Target, the nucleoside diphosphate kinase regulator from Polyangia: MSSPPIVVSVEDRDRLSRLIEQTATAIAESLEVELDRARVLPSHDVPPNVVVMNSDIEYEDTTTGQRRRVRLVYPSDANTTDGRISVLAPLGCALLGLQVGHEIDWRMPGGVRRLRVLGVTPPARKED

Starting binder, a 64-residue minibinder: SMEEDVELFRSNMLALIENGVKPGFISPEEAERKLEEAYEQVKGTPKAEQYYKSLKARIEALKQ

The two are predicted to dock like this:
Amino acid sequence: MSSPPIVVSVEDRDRLSRLIEQTATAIAESLEVELDRARVLPSHDVPPNVVVMNSDIEYEDTTTGQRRRVRLVYPSDANTTDGRISVLAPLGCALLGLQVGHEIDWRMPGGVRRLRVLGVTPPARKED
Amino acid sequence: SMEEDVELFRSNMLALIENGVKPGFISPEEAERKLEEAYEQVKGTPKAEQYYKSLKARIEALKQ
């Protein structure tokens, strides 16, 4: 679990902090810890290969080679029908702050999957 | 994969309930509509049906 501080934009940090204040789940507590030690930058200074809110992420299951593309969103915008995954769901929380080439474990009832980030596309515009 | 889709369905809906419905940002009725739409994309296995029933019950409990 030890990792370098994630990088977040000022806007994302502020909005995530408000969300966390309204929530009392274990995932929200974990995210709060990450935000407390995060390096906060203006949006234009956040490296483009870092997962930020509303970015699109392509990842690969390293065992099967299967690829998937998702968008990291706030909970009220979540919709698996078009690949929008909540930052307060386990996969979404784990994706925040990853860089291209990083791997994470995703614990599922059928077993642990190792996922590797293949690409990050920053948000095209400034919206929620 | 279908397994991955079903697990994402469950985790996303739980987050919507805990972080959207309980705090009052989304009504239980709207969450139920989102549940029905998402379930149509993943239905077809006993596991998906079990998750659906559990999620629906959670939303129904919040209407009270």

The binder's first helix lies across the target's Ile85, Ala89, Leu91, Trp106 and Met108, with its acidic end near the target's Arg68 and Arg113. The binder's loop reaches target Gln22, and its second helix passes target Thr81. All structures and effects on binding here are computed, and none is measured.

## Step 1

Q: What consequence does N12Q have for binding to the target?

A: Binding is predicted to weaken, so the starting design remains the running best. Binder Asn12, in the first helix, rests against target Thr80 and Ile85 and hydrogen-bonds to the backbone of Arg84 and Ser86. Glutamine's longer reach may misplace the amide, but this variant cannot be positioned reliably on the target.

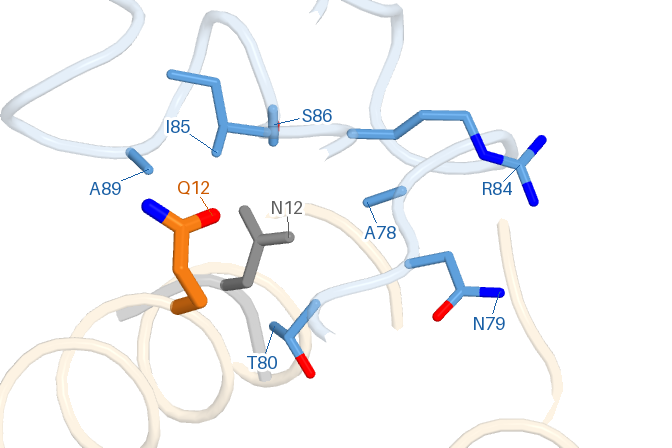
N12Q near target Thr80, Ile85 and Ser86, with the old side chain gray, the new one orange and target residues blue. These views use one predicted model apiece and draw its polar contacts as dashes; the discussion ignores those that don't recur across predictions.

## Step 2

Q: Would you estimate that S11E with N12Q strengthens, weakens or preserves binding?

A: Strengthens, by this estimate, and both mutations enter the running best. Binder Ser11 only grazes target Ala89 and Pro90, whereas Glu11 lies against Pro90 and Trp106 and hydrogen-bonds to Trp106 and the Leu91 backbone. Binder Gln12 keeps the backbone bond to target Ser86, and binder Asn19 gains bonds to target Thr25 and the Leu88 backbone while leaving Pro75. Since N12Q alone does worse, the gain points to Glu11, whose carboxylate probably reaches NH groups that serine cannot.

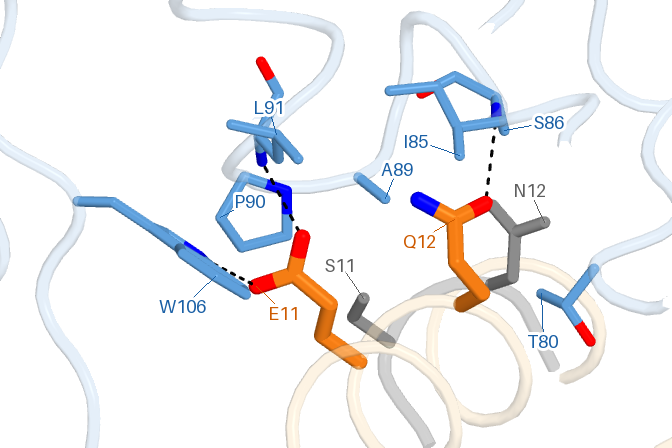
S11E and N12Q beside target Ile85, Ser86, Pro90, Leu91 and Trp106.

## Step 3

Q: Do Q12I and K34R reduce the binder's affinity?

A: Yes, predicted affinity falls sharply, and both are discarded. No dependable pose emerges. Isoleucine cannot replace the side-chain hydrogen bond from binder Gln12 to the target's Ser86 backbone, a plausible cost. Binder Lys34, in the second helix, only brushes target Ala78, though its replacement may contribute too.

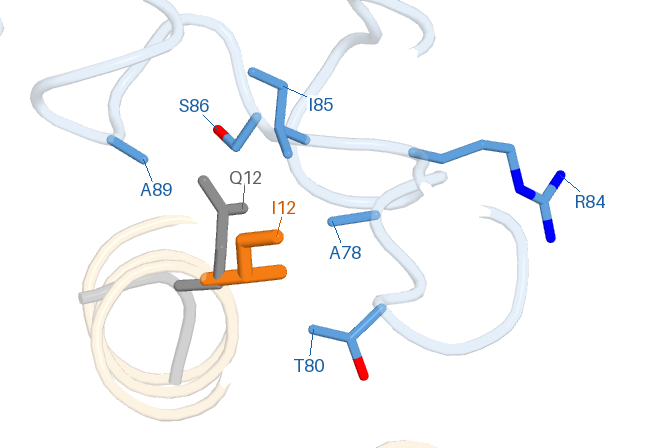
Q12I near target Thr80, Ile85 and Ser86.

## Step 4

Q: Is the combination A15E, E18R and N19E neutral for binding?

A: No, it is predicted to be highly detrimental, with no settled pose, and is dropped. In the first helix, binder Ala15 sits against target Ala89, Glu18 skims target Thr25, and Asn19 bonds to Thr25 and the target's Leu88 backbone. Glutamate may crowd position 15, and at 19 it cannot donate hydrogen bonds as asparagine does.

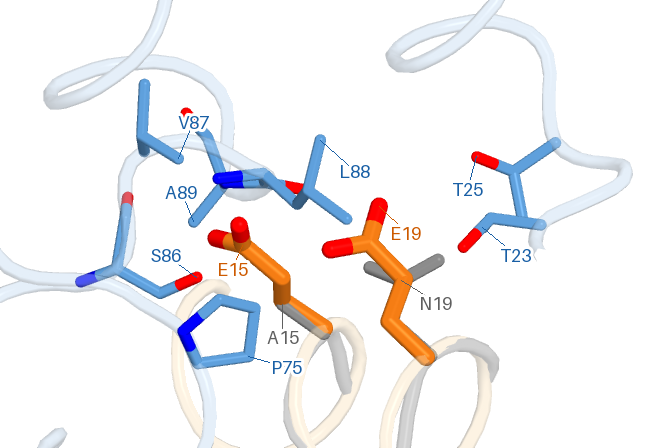
A15E and N19E overlaid on the earlier pose, near target Thr25, Leu88 and Ala89.

## Step 5

Q: Is the variant with E7R and Q12R going to bind worse?

A: Yes, far worse in the prediction, so the running best stands. Binder Glu7 lies against target Met108 and Pro109, while Gln12 fits against target Thr80 and Ile85. The variant's placement is uncertain, but arginine may be too long at 12 or unwelcome at 7, in an acidic stretch facing target arginines.

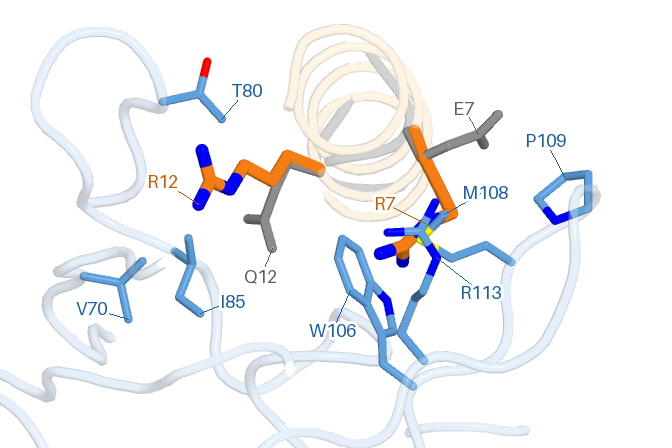
E7R and Q12R overlaid on the earlier pose, near target Thr80, Ile85, Met108 and Pro109.

## Step 6

Q: True or false: E7K with K34M would cost the binder some binding.

A: True; a large loss is predicted, no clear pose is found, and neither mutation stays. Binder position 7 again turns positive beside target Met108 and Pro109, while position 34 loses its amine near target Ala78. Charge reversal at 7 is a recurring suspect, though it is not tested alone.

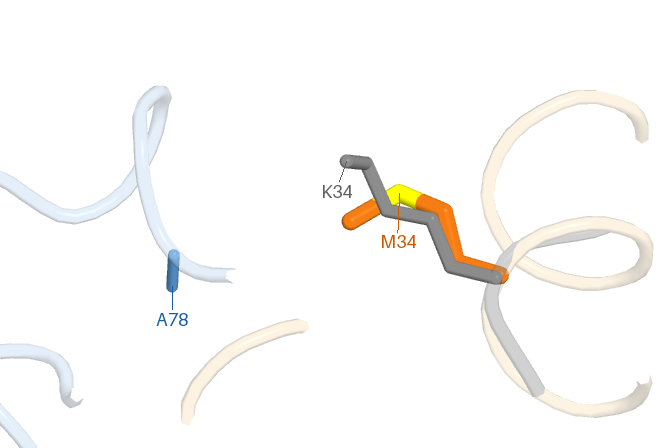
K34M overlaid on the earlier pose, beside target Ala78.

## Step 7

Q: What do E3Y and R10V do to binding?

A: Predicted binding becomes much weaker, and the pair is set aside. Binder Glu3 forms a salt bridge with target Arg113, and binder Arg10 leans on target Pro109. Tyrosine lacks the charge and valine the reach, so either could explain why the variant has no convincing pose.

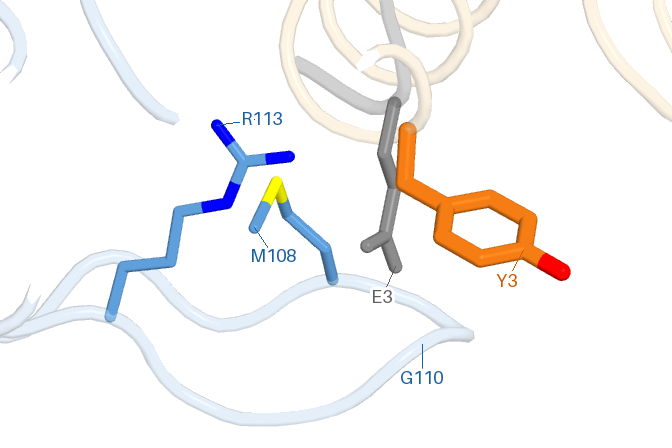
E3Y near target Met108, Gly110 and Arg113.

## Step 8

Q: What is your estimate for E4L, E11L, N19Y and Q41H: stronger, weaker or preserved binding?

A: Much weaker, by this estimate, with no trustworthy pose, and none is kept. Leucines cannot supply binder Glu4's salt bridge to target Arg113 or Glu11's hydrogen bonds to target Leu91 and Trp106. Tyrosine puts a bulky ring where binder Asn19 bonds to target Thr25 and Leu88, and histidine alters binder position 41 against target Thr81. Lost polar contacts probably matter, but the blame cannot be divided.

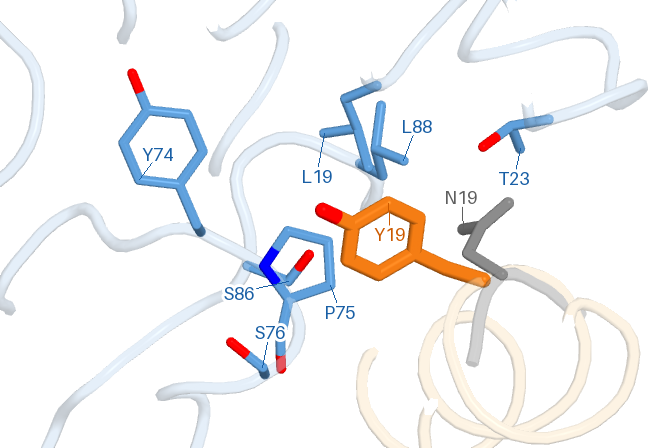
N19Y overlaid on the earlier pose, near target Thr23, Pro75 and Leu88.

## Step 9

Q: Does E37I lower affinity for the target?

A: Yes, the computed drop is large, and the running best is unchanged. Binder Glu37, in the second helix, rests on target Thr81. The isoleucine variant has no reliable pose, and losing this modest contact does not readily explain so large an effect.

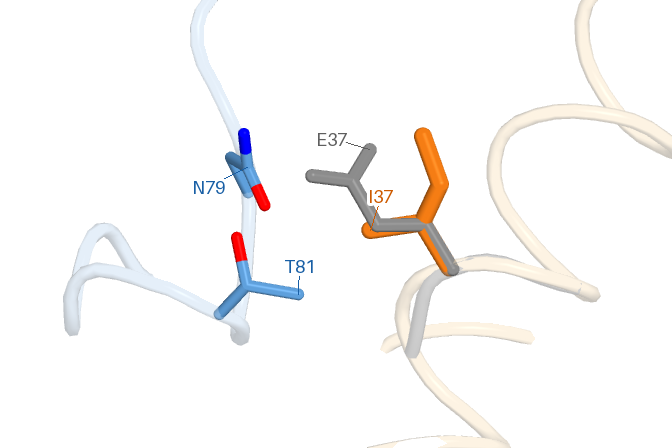
E37I overlaid on the earlier pose, beside target Asn79 and Thr81.

## Step 10

Q: Are M2R, F25L and Q41N together a neutral change?

A: No, they are predicted to be beneficial, and all join the running best. Binder position 2 has no lasting target contact before or after. In the binder's loop, Leu25 meets target Gln22 as phenylalanine does, and in the second helix Asn41 meets target Thr81 as glutamine does. With the same partners throughout, the contacts leave the gain unexplained.

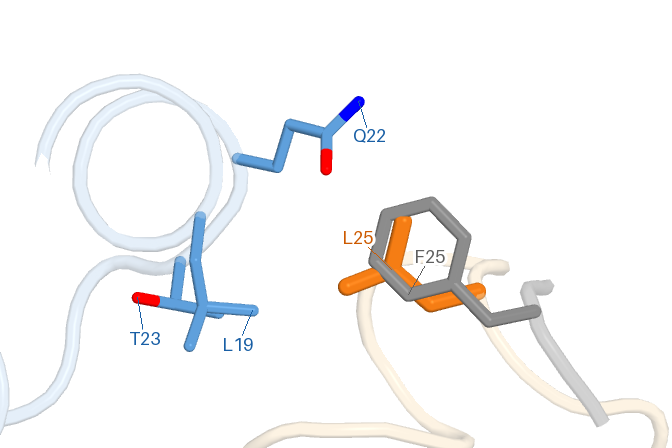
F25L near target Leu19, Gln22 and Thr23.

## Step 11

Q: Will the variant with P23A and L25F bind the target worse?

A: Yes, it is expected to bind worse, so the binder keeps Pro23 and Leu25. Proline grazes target Gln22 and Thr23, alanine only Gln22, and either residue at 25 touches Gln22. Binder Lys34 also loses a hydrogen bond that it makes to the target's Ala78 backbone in the running best. Removing the rigid proline or restoring the larger ring may shift the loop and the following helix.

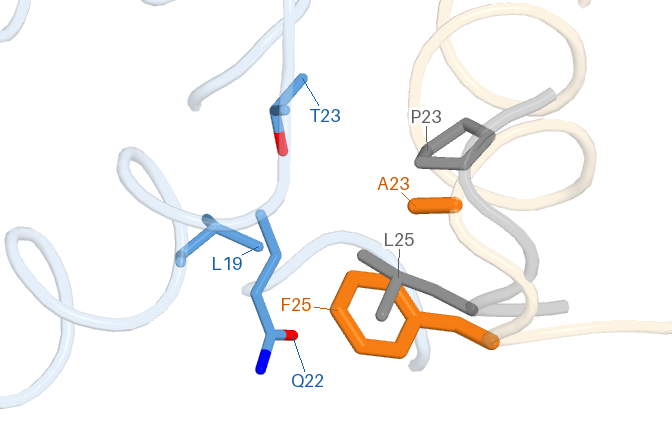
P23A and L25F near target Leu19, Gln22 and Thr23.

## Step 12

Q: True or false: R10K, L14E, E37I and A38D together would sacrifice some binding.

A: False; predicted binding improves, and this becomes the running best. Binder positions 10 and 14 make no persistent target contact before or after, and Ile37 withdraws to a light touch on target Thr81. Binder Ala38 merely grazes target Thr80 and Thr81, but Asp38 nestles against Asn79 and Thr80 and hydrogen-bonds to the backbone and side chains of both threonines.

A short carboxylate suits these NH and hydroxyl groups, making Asp38 the likeliest contributor, although it is not tested alone. E37I is tolerated in this company, unlike in step 9.

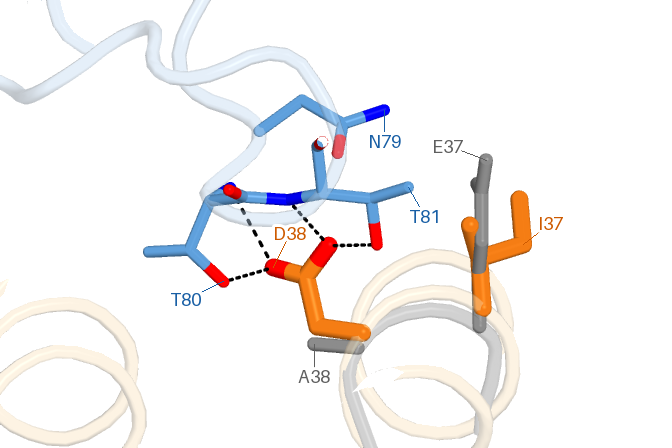
E37I and A38D beside target Asn79, Thr80 and Thr81.

## Step 13

Q: How does M13E affect binding?

A: Binding is predicted to become stronger, and Glu13 enters the running best. Neither residue at this position in the binder's first helix holds a contact with the target, and binder Glu3 actually loses its salt bridge to target Arg113. The contacts do not account for the improvement.

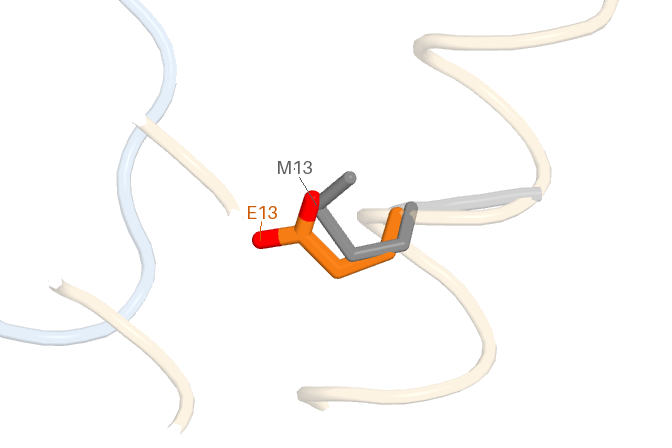
M13E, with no target residue close enough to be drawn.

## Step 14

Q: Do you expect D5E, A15L, D38F and N41R to strengthen, weaken or preserve binding?

A: They weaken it greatly, by this estimate, and are dropped. Binder Asp5 pairs with target Arg68, Ala15 meets target Ala89, Asp38 bonds to target Thr80 and Thr81, and Asn41 touches Thr81. No firm pose remains. Every replacement is larger, so crowding is plausible, and phenylalanine also gives up aspartate's hydrogen bonds.

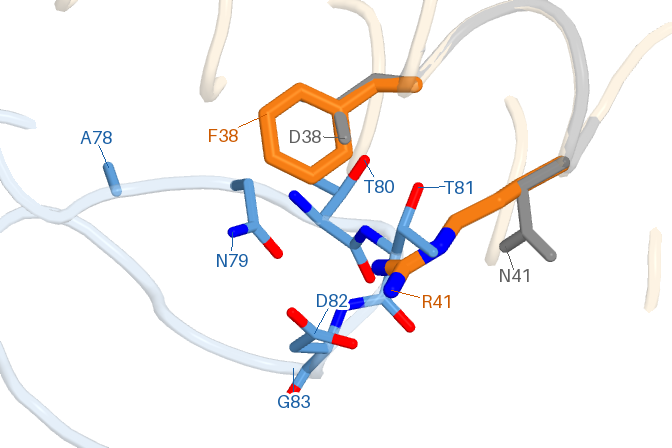
D38F and N41R overlaid on the earlier pose, near target Asn79, Thr80 and Thr81.

## Step 15

Q: Do D5E, E18R and K34R diminish affinity?

A: Yes, steeply in the prediction, leaving the pose in doubt and the running best intact. Binder Lys34 now bonds to the backbone of target Ser76 and Ala78, and Asp5 to the side chain of target Arg68. Their replacements keep the charges but may not fit the same geometry. Binder Glu18 only skims target Thr25, yet reversing its charge could also matter.

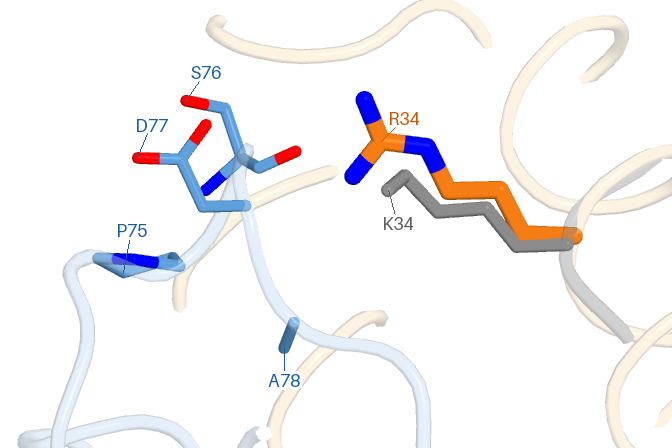
K34R overlaid on the earlier pose, near target Ser76, Asp77 and Ala78.

## Step 16

Q: Is the set E7A, F9Y and D38I neutral as far as binding goes?

A: No, it is predicted to be very detrimental and is not retained. Binder Ile38 still touches target Thr81 but lacks aspartate's hydrogen bonds, the most evident loss. Binder Ala7 keeps target Met108 and trades Pro109 for Trp106, while binder position 9 grazes target Thr80 either way. Packing against target Trp106 also passes from binder Glu4 to Glu11.

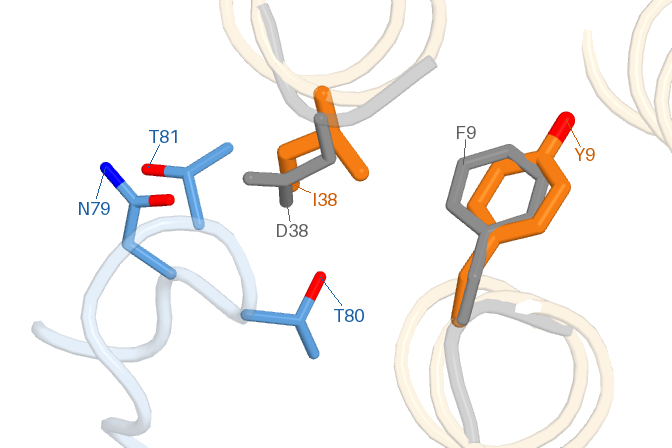
F9Y and D38I near target Asn79, Thr80 and Thr81.

## Step 17

Q: Is the variant with E7I, E11R and D38F going to bind worse?

A: Yes, far worse as modelled, with no credible pose, and it is discarded. Binder Glu7 lies along target Met108 and Pro109, Glu11 bonds to target Leu91 and Trp106, and Asp38 to target Thr80 and Thr81. Neither arginine nor phenylalanine offers a side-chain hydrogen-bond acceptor, so both helices probably lose an anchor.

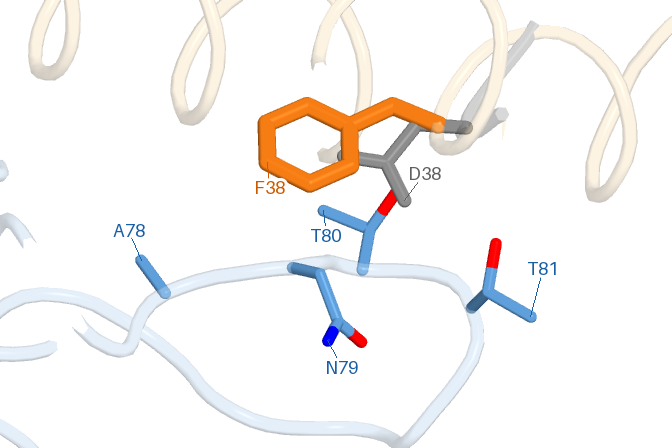
D38F overlaid on the earlier pose, near target Asn79, Thr80 and Thr81.

## Step 18

Q: True or false: E4R, L8N, P23G and D38Y would cost some binding.

A: True; the predicted loss is severe, no pose is secure, and none is adopted. Binder Glu4 pairs with target Arg68 and Arg113, which would likely repel arginine. Asparagine is a polar substitute for binder Leu8 against the target's hydrophobic Ile85 and Trp106. Glycine may loosen the binder's loop at target Thr23, and tyrosine is bulky for binder Asp38's place beside target Thr80. Any of these could contribute.

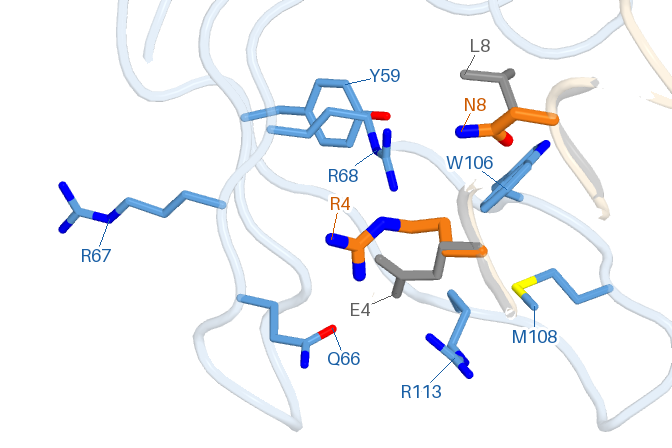
E4R and L8N overlaid on the earlier pose, near target Arg68, Trp106 and Arg113.

## Step 19

Q: What consequence do A15I and L16V have for binding?

A: Predicted binding becomes much weaker, with no reliable placement, so both are dropped. Binder Ala15 sits against target Ala89, and Leu16 lightly touches target Pro75. Isoleucine may be too large at 15, consistent with the glutamate and leucine variants. Both new residues also branch near the backbone, which tends to disfavor a helix.

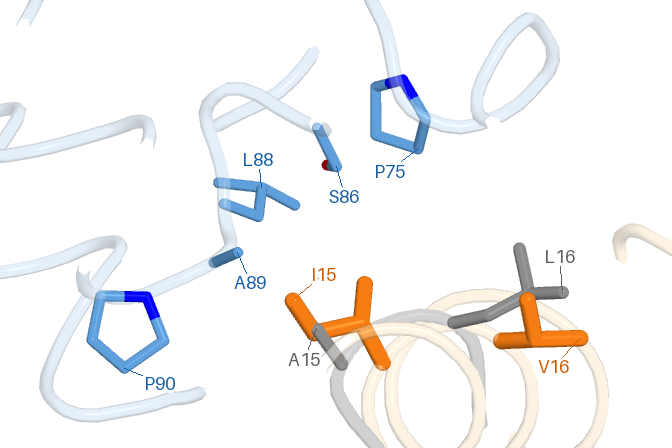
A15I and L16V near target Pro75, Leu88 and Ala89.

## What the target wants

The overall best design comes from step 13: SREEDVELFKEQEEALIENGVKPGLISPEEAERKLEIDYENVKGTPKAEQYYKSLKARIEALKQ

It carries M2R, R10K, S11E, N12Q, M13E, L14E, F25L, E37I, A38D and Q41N, and is predicted to bind far better than the start, with a confidently modelled interface.

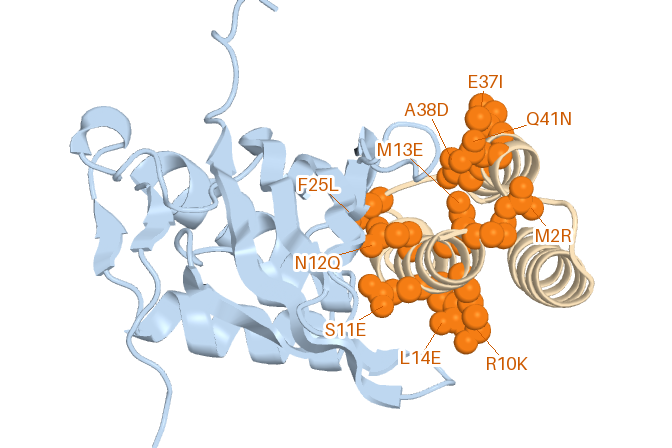
The final complex, with the target pale blue, the binder pale orange and side chains that differ from the start as orange spheres.

Along the binder's first helix, the predictions favor acidic residues at 4 and 5 facing target Arg68 and Arg113, with Glu3 and Glu7 against target Met108 and a hydrophobic Leu8 against target Ile85 and Trp106. They favor Glu11 bonding to target Trp106 and the Leu91 backbone, a small Ala15 against target Ala89, and amides at 12 and 19 for the target's Ser86 and Leu88 backbones. Gln12 is supported only alongside Glu11.

In the binder's loop, they favor Pro23 and Leu25 against target Thr23 and Gln22. In the second helix, they favor Lys34 reaching the target's Ser76 and Ala78 backbones, and a short, acidic Asp38 bonding to target Thr80 and Thr81, with Asn41 alongside. Binder Glu13 also helps in the prediction, without touching the target.

The predictions argue against positive charge at binder positions 4, 7 and 11, larger side chains at 15, and hydrophobic or aromatic replacements for the hydrogen-bonding residues at 11, 12, 19 and 38. Most of these preferences are inferred from mutations made together, so each is less certain than the overall pattern.